# Fitting a minibinder to an HD-GYP domain, swap by swap

An arginine stood out at the edge of this site, offering a charged tip, hydrogen bonds and a long aliphatic stem beside a patch of phenylalanines, leucines and methionines. The target was an HD-GYP domain-containing protein from Bacillota, and the binder had 88 residues. All structures here were computed, and every binding outcome was inferred from them rather than measured.

Target sequence: MPYFINHCENVASYAVSMQGAVFDSALFMAGLFHDLGKMRIPYSILETRGVLTAEEYEVVKKHSHYGSWMLDKRSYSDKIIRAVLHHHERWDGNGYPGGLKGENIPLYSRILAVADSFDAMTAGRPYRRPLSQDAALAEIAVNAGTQFDPNVVEMFLLQMKQKGCRCS

Starting binder: MPEISFESLSEGDPDTLYLVLTPDGNARIYRNKDRRQLEELIRRSIEEGDILLRFRPKNEEFRRQLFAAFAAEDGGRFTPDSFRVLRL

Predicted complex (target, then binder):
């Protein structure tokens, strides 16, 4: 499906846009590869229409481990590996795989969490209506301090306003 | 091989790039080729256990970022000027 490739390109782009003028190659790479582990998930589960069962959800959650392992086997840097491993941690500590909370979550993972969620909400998927960019930004803002690092959300909102503003 | 994304490949698109990640950690980027060359790339990648990814850079900035990231993070084995035929 074209979704997988476009998603990873978009996430990499959104992620590095939050880092200002200096290009962060490691963050870009982590964005490109964050969903690499989905290559190990049964396609029937990945294309499920509607709500996953609890058992199916546990299978999908393993993609963060699979992706980090695939990168480790290829000798990518620890900062890229950890970024991919923890990109589904939640700021409030209710994420996976480690249940890391707050600043214990790698910064790159906190950035990827916002970029990943924004793309997922704005991209079209079978049987799921995309949100407008404004609606997706509002949803991200509402989840600052729970799902997302508030400082990363602030950076993302500022960056997206600059891209949408045609002011000179 | 379960590590290849076949549905993402397209034939003949001059803007499509193919990234091959070998099991030993090398990365190679190929420009899109004619149908025969693409089929051979896919066949080799399956046989060698490579990860094959397709990119369709949406603009020149993304393309530059892609090559810069691999130049910086791939241990110095990659250069932007040699992406056409890096390791064939």
């Amino acid at each position: 499906m074209p979704y997988f490739i476009n998603h990873c390109e978009n996430v990499a782009s959104y992620a590095v846009s939050m880092q200002g003028a200096v290009f962060d190659s490691a963050l870009f790479m982590a964005g490109l590869f964050h969903d690499l582990g989905k290559m190990r998930i049964p396609y029937s589960i990945l294309e499920t229409r509607g709500v996953l069962t609890a058992e199916e959800y546990e299978v999908v959650k393993k993609h963060s481990h699979y992706g980090s392992w695939m990168l480790d086997k290829r000798s990518y840097s620890d900062k890229i590996i950890r970024a991919v491993l923890h990109h589904h941690e939640r700021w409030d500590g209710n994420g996976y795989p480690g249940g890391l909370k707050g600043e214990n979550i790698p910064l790159y993972s906190r950035i990827l969490a916002v970029a990943d969620s924004f793309d997922a909400m704005t991209a079209g998927r079978p049987y799921r209506r995309p949100l407008s960019q404004d609606a997706a930004l509002a949803e991200i803002a509402v989840n600052a301090g729970t799902q997302f690092d508030p400082n990363v959300v602030e950076m993302f909102l500022l960056q997206m306003k600059q891209k949408g503003c045609r002011c000179s | 091989m379960p590590e290849i994304s076949f549905e993402s490949l397209s034939e003949g698109d001059p803007d499509t790039l193919y990234l091959v990640l070998t099991p030993d950690g090398n990365a190679r980027i190929y420009r899109n080729k004619d149908r025969r060359q693409l089929e051979e790339l896919i066949r080799r990648s399956i046989e060698e256990g490579d990860i094959l990814l397709r990119f369709r850079p949406k603009n020149e900035e993304f393309r530059r970022q892609l090559f810069a990231a691999f130049a910086a993070e791939d241990g110095g084995r990659f250069t932007p000027d040699s992406f056409r035929v890096l390791r064939l």

That arginine was target Arg74. At the start, the binder's first and third strands laid Leu19, Leu21, Ile51 and Leu53 across target Phe33, Leu36 and Met39. Its second helix covered target Phe23, Phe28 and Met29, with binder Glu73 hydrogen bonding to target Ser25. Each round was made on the template, meaning the best design so far.

## Round 1: Glu3Ala and Ala27Pro

These swaps were predicted to improve binding greatly, and the variant became the template. Both sat in binder loops. Glu3 had no stable contact, whereas Ala3 grazed target Tyr43; position 27 went from brushing target Tyr76 to brushing Arg74.

Such faint contacts hardly explained the gain. The pose also shifted, bringing binder Ser5 onto target Tyr43, Leu52 onto target Met39, and the Gly25 backbone into a hydrogen bond with target Arg74.

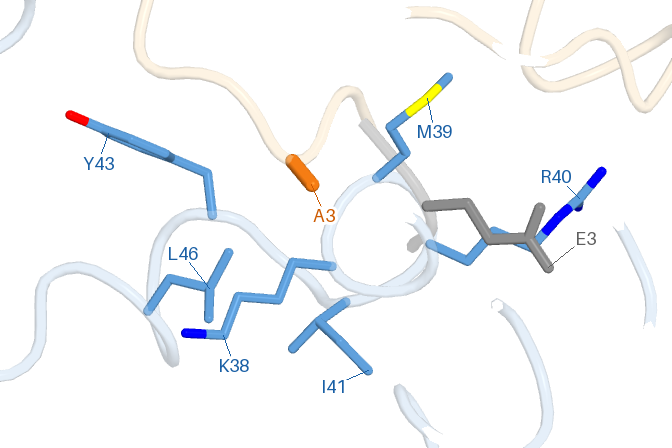
Glu3Ala near target Met39 and Tyr43, with the old binder laid onto the new pose, the old side chain gray, the new one orange and target residues blue. Dashes in these pictures mark polar contacts in a single prediction; some don't hold up in repeat predictions, and the text doesn't count them.

## Round 2: Leu52Val, Ala68Arg and Phe83Ser

Introduced into the template, these swaps impaired predicted binding. On the third strand, Val52 lost the contact Leu52 had made with target Met39, plausibly because valine is shorter. Helix position 68 lay against target Phe23 as either residue, and loop position 83 had no stable contact either way. The pose moved too, so the cause was uncertain.

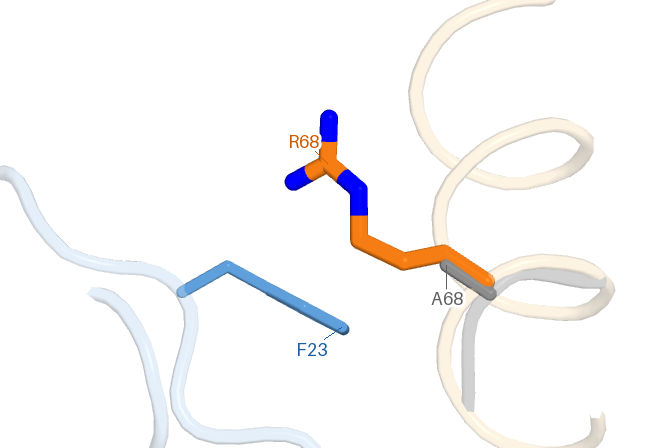
Ala68Arg beside target Phe23.

## Round 3: Ala3Glu, Phe70Leu and Asp74Glu

Against the template, this variant ranked lower for predicted binding. In the second helix, Phe70 had spanned target Met29 and Phe33, but the smaller Leu70 reached only Met29. Binder Glu74 kept the aspartate's hydrogen bond to target Tyr76 but lost its salt bridge to target Arg74. Glu3 gave up the light touch on target Tyr43. Any of these losses could have mattered.

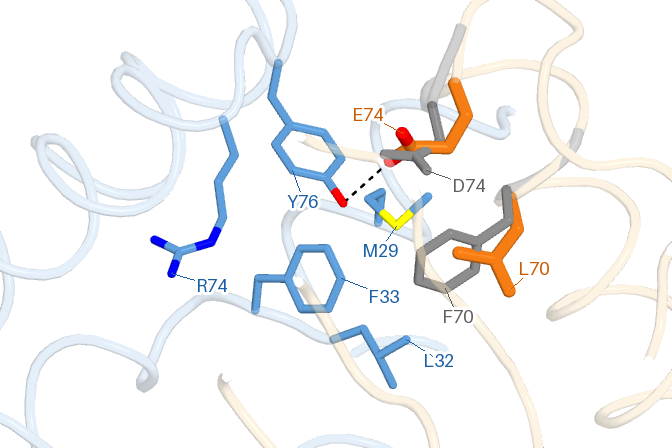
Phe70Leu and Asp74Glu with target Met29, Phe33, Arg74 and Tyr76.

## Round 4: Pro23Leu and Glu73Gln

This mutant was expected to bind less tightly than the template. Loop residue Leu23 settled against target Lys73 and Arg74, which the proline had only skimmed. Binder Glu73 had hydrogen bonded to target Ser25 and the Ala26 backbone; in the shifted pose, Gln73 made neither bond and rested on target Met29 and Tyr76. A carboxylate probably suited those hydrogen bond donors better than a neutral amide.

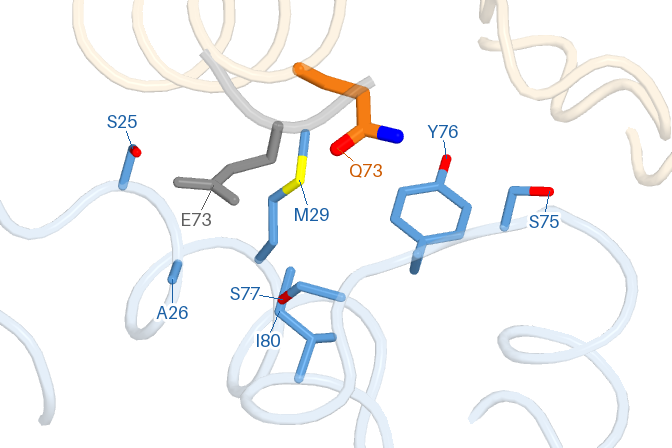
Glu73Gln among target Ser25, Ala26, Met29 and Tyr76.

## Round 5: Ala3Glu, Pro23Leu and Asp74Leu

The predicted effect of these swaps was a reduction in binding. Binder Leu74 still lay on target Tyr76, but could make neither the hydrogen bond to it nor the salt bridge to target Arg74. Leu23 leaned on target Arg74, Glu3 again lost touch with target Tyr43, and the pose shifted. Leucine may have added too little packing to repay the polar losses.

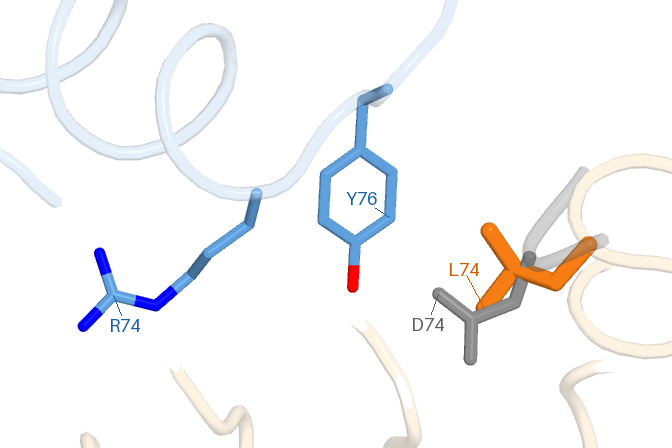
Asp74Leu next to target Arg74 and Tyr76.

## Round 6: Pro23Leu, Ala68Arg and Asp74Phe

This combination was predicted to improve binding, and all three swaps were carried forward. Binder Phe74 also surrendered the aspartate's polar bonds, but its ring reached target Met29 as well as Tyr76. Leu23 lay along target Lys73 and Arg74, whose stems suit a nonpolar partner, and Arg68 stayed on target Phe23. In the new pose, the backbones of binder Leu21 and Gly49 hydrogen bonded to target Arg74, replacing a bond from binder Thr22.

Leu23 and Arg68 had each appeared in lower-ranked variants, which made Phe74 a tempting explanation, but it was never tested alone.

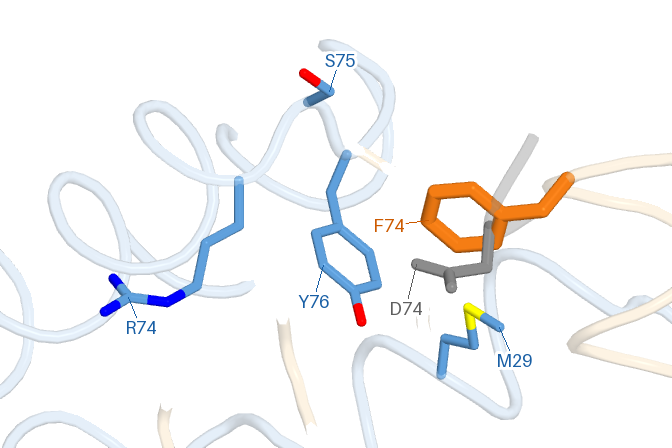
Asp74Phe with target Met29, Arg74, Ser75 and Tyr76.

## Round 7: Leu23Tyr, Leu66Val and Glu73Tyr

In this template, these swaps severely impaired modelled binding. Tyr23 kept the leucine's contacts and added a hydrogen bond to target Arg74, while helix residue Val66 stayed on target Phe28. Binder Tyr73 abandoned the bonds to target Ser25 and Ala26 and bonded to target Ser77 instead, seemingly a poor trade. Farther off, binder Lys58 lost a hydrogen bond to target Ser13.

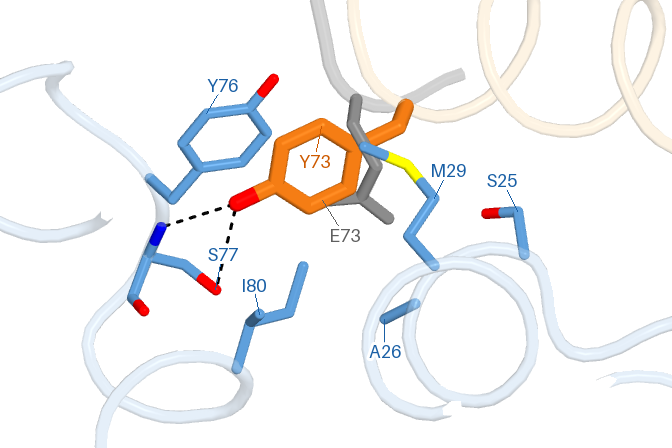
Glu73Tyr among target Ser25, Ala26, Met29, Ser77 and Ile80.

## Round 8: Arg56Lys and Glu73Pro

Compared with the template, this variant ranked far lower for predicted binding. Loop position 56 just brushed target Glu9 with either basic residue. Pro73 lost all of the glutamate's contacts, and neighboring binder Phe74 came off target Met29 and Tyr76. Proline lacks a backbone NH, so it may have disturbed the helix as well as removing the carboxylate.

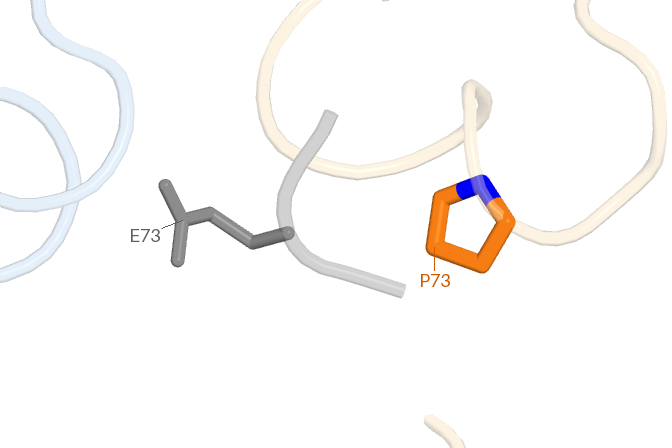
Glu73Pro, with the old binder laid onto the new pose and no target residue close enough to draw.

## Round 9: Asn59Ser and Leu66Val

This mutant was expected to bind more tightly, and it became the template. Loop position 59 had no lasting target contact before or after. Val66 sat on target Phe28 as the leucine had, while binder Phe62, a helical turn away, gained a contact with target Leu32. The smaller valine may have let that ring settle, though Ser59 could have contributed. Valine was evidently tolerated here, pointing to the tyrosines in round 7.

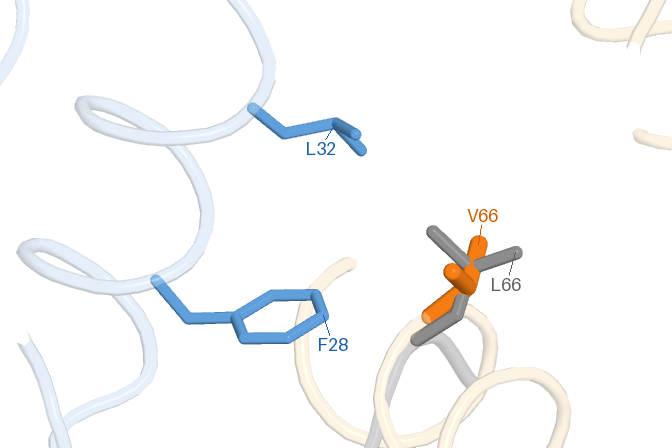
Leu66Val near target Phe28 and Leu32.

## Round 10: Leu21Pro and Arg77Gln

The computed effect of this pair was a large reduction in binding. On the first strand, Leu21 had covered target Phe33 and Leu36. Pro21 kept the backbone bond to target Arg74, but left that nonpolar patch and touched target Tyr76. Binder Lys58 also lost its hold on target Glu9. Loop residue Gln77 gave up only a glancing contact with target Ser75, so the proline, a poor strand former, was the likelier cause.

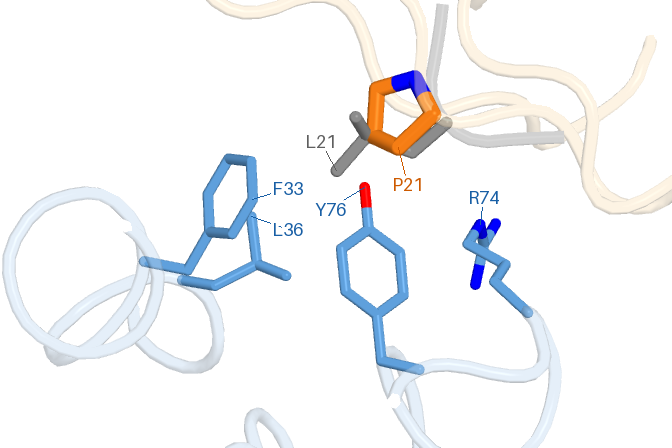
Leu21Pro with target Phe33, Leu36, Arg74 and Tyr76.

## Round 11: Leu23Tyr and Gln65Tyr

These swaps were predicted to impair binding. Tyr23 again lay on target Lys73 and Arg74 and added a hydrogen bond to the latter. Helix residue Tyr65 met target Phe23 and Phe28, just as the glutamine had. The contacts did not explain the drop.

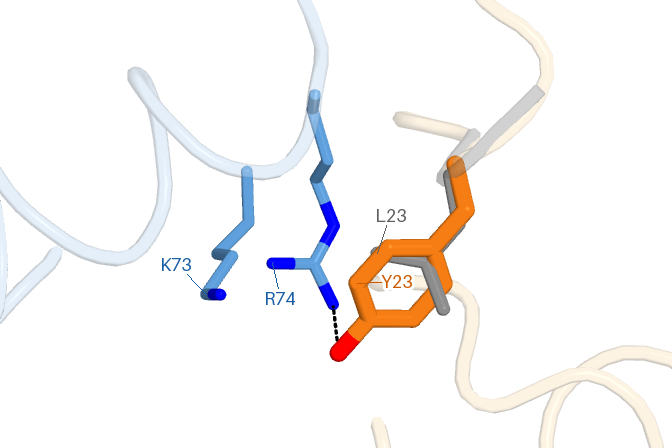
Leu23Tyr against target Lys73 and Arg74.

## Round 12: Lys58Arg and Glu73Gln

Placed in the template, these swaps weakened predicted binding. Loop residue Arg58 reproduced the lysine's contacts with target Glu9, Asn10 and Ser13. Binder Gln73 stayed on target Met29 and Ile80, but exchanged the bonds to target Ser25 and Ala26 for one to Ser77. As in round 4, the missing carboxylate was the more plausible cause.

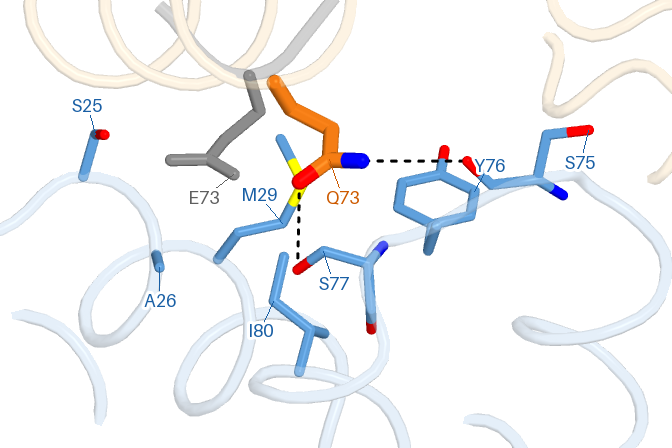
Glu73Gln near target Ser25, Ala26, Met29, Ser77 and Ile80.

## Round 13: Leu23Phe and Phe70Met

Set against the template, this variant ranked lower for modelled binding. Phe23 kept the contacts with target Lys73 and Arg74, and Met70 those with target Met29 and Phe33. However, binder Glu73, though unchanged, moved from target Ser25 and Ala26 to Ser77. The rigid Phe70 ring may have helped position that part of the helix.

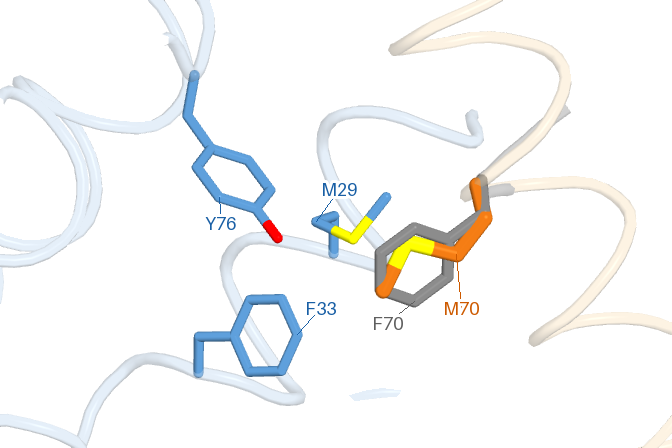
Phe70Met beside target Met29, Phe33 and Tyr76.

## Round 14: Phe62Glu and Ala69Leu

This mutant was expected to bind far less tightly than the template. No reliable pose emerged, so the new contacts were unknown. In the second helix, Phe62 had lain against target Glu9, Ala12, Phe28 and Leu32, and Ala69 against target Phe23, Ser25 and Phe28. Glutamate would have put a charge into a largely nonpolar spot beside another acid, and leucine may have been too bulky for the alanine's place.

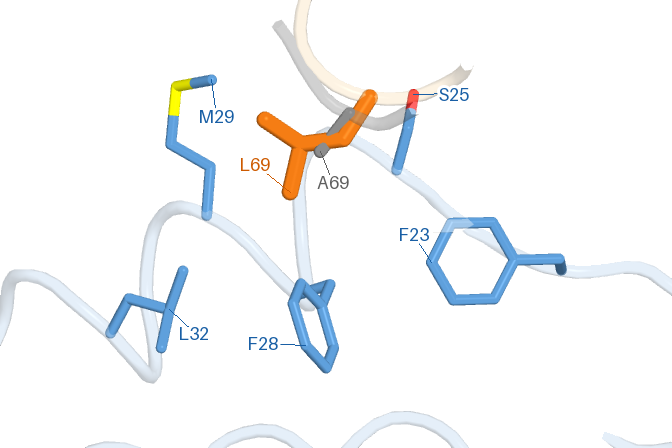
Ala69Leu with target Phe23, Ser25, Phe28, Met29 and Leu32.

## Round 15: Arg54Ala, Arg56Lys and Ala72Glu

The predicted effect on binding was roughly neutral, and the template stayed. Strand residue Ala54 lost the arginine's faint contact with target Ile5, while Lys56 still grazed target Glu9. Helix residue Glu72 hydrogen bonded to target Ser25, which the alanine had only skimmed. These rim positions seemed tolerant, though small gains and losses could have cancelled.

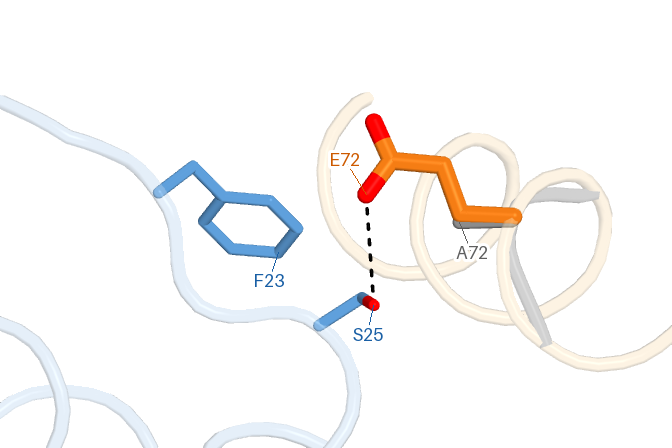
Ala72Glu near target Phe23 and Ser25.

## Round 16: Ala3Glu, Arg56Lys and Glu73Gln

These swaps were expected to impair binding. Glu3 lost the alanine's light contact, by now with target Met39, and Lys56 still brushed target Glu9. Binder Gln73 again bonded to target Ser77 instead of Ser25 and Ala26, and binder Ala69 slipped off target Phe23. Glutamine at 73 again looked costly, although Glu3 could have shared the blame.

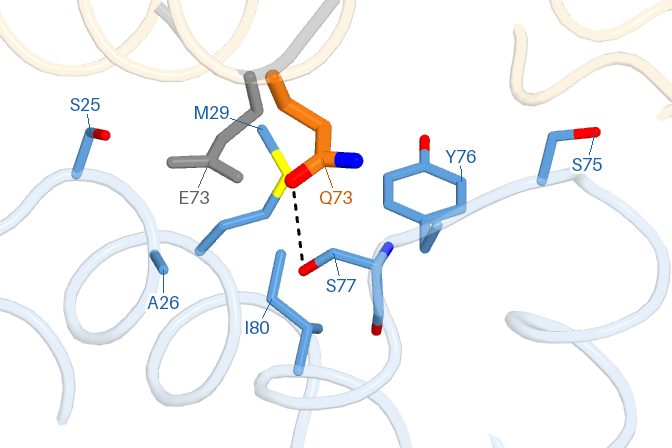
Glu73Gln among target Ser25, Ala26, Tyr76, Ser77 and Ile80.

## Round 17: Ile51Trp and Ala72Leu

Introduced together, these swaps sharply impaired predicted binding. On the third strand, Ile51 had nestled among target Leu36, Met39, Met70 and Arg74. Trp51 lost target Leu36 and reached Arg40, while binder Gly49 lost its backbone bond to target Arg74 and binder Leu23 left target Lys73. Leu72 simply rested on target Ser25, so the oversized indole was the likelier cause.

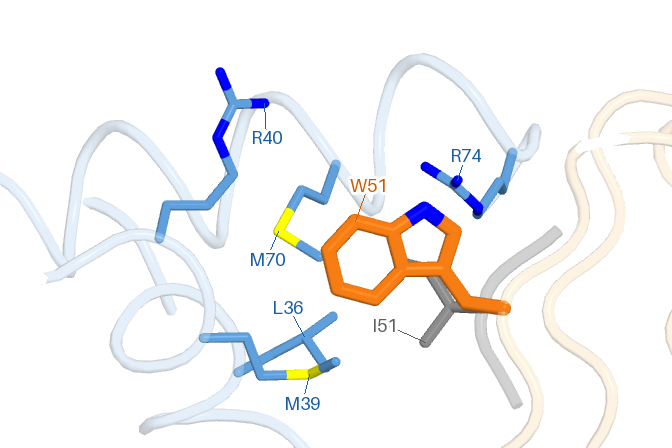
Ile51Trp among target Leu36, Met39, Arg40, Met70 and Arg74.

## The final design and what the target wants

The round 9 design was the best overall, with a confidently modelled interface and far better predicted binding than the start. It carried Glu3Ala, Pro23Leu, Ala27Pro, Asn59Ser, Leu66Val, Ala68Arg and Asp74Phe.

Final binder: MPAISFESLSEGDPDTLYLVLTLDGNPRIYRNKDRRQLEELIRRSIEEGDILLRFRPKSEEFRRQVFRAFAAEFGGRFTPDSFRVLRL

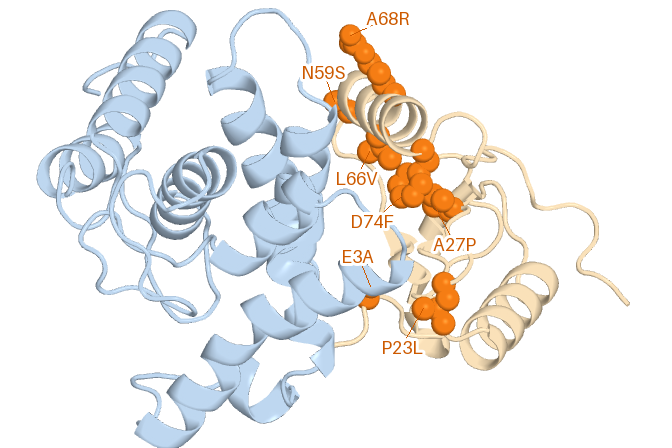
The final complex, with the target pale blue, the binder pale orange and side chains that differ from the start as orange spheres.

Swaps always came in groups, so preferences at single positions remained inferences. The predictions favored aliphatic strand residues, binder Leu19, Leu21, Ile51 and Leu53, over the patch around target Phe33 and Leu36. On the helix they favored phenylalanine at 62 and 70, with compact Val66 and Ala69 against target Phe28. Target Arg74 was best served by backbone hydrogen bonds from binder Leu21 and Gly49, with Leu23 alongside, while binder Phe74 covered target Tyr76.

Among polar contacts, the predictions favored binder Lys58 at target Glu9, Asn10 and Ser13, and above all binder Glu73 at target Ser25 and Ala26: every variant that replaced it ranked lower. They weighed against proline at binder positions 21 and 73, tryptophan at 51, aromatics at 23, leucine or methionine at 70, a return to glutamate at 3, and the pairing of an acid at 62 with extra bulk at 69.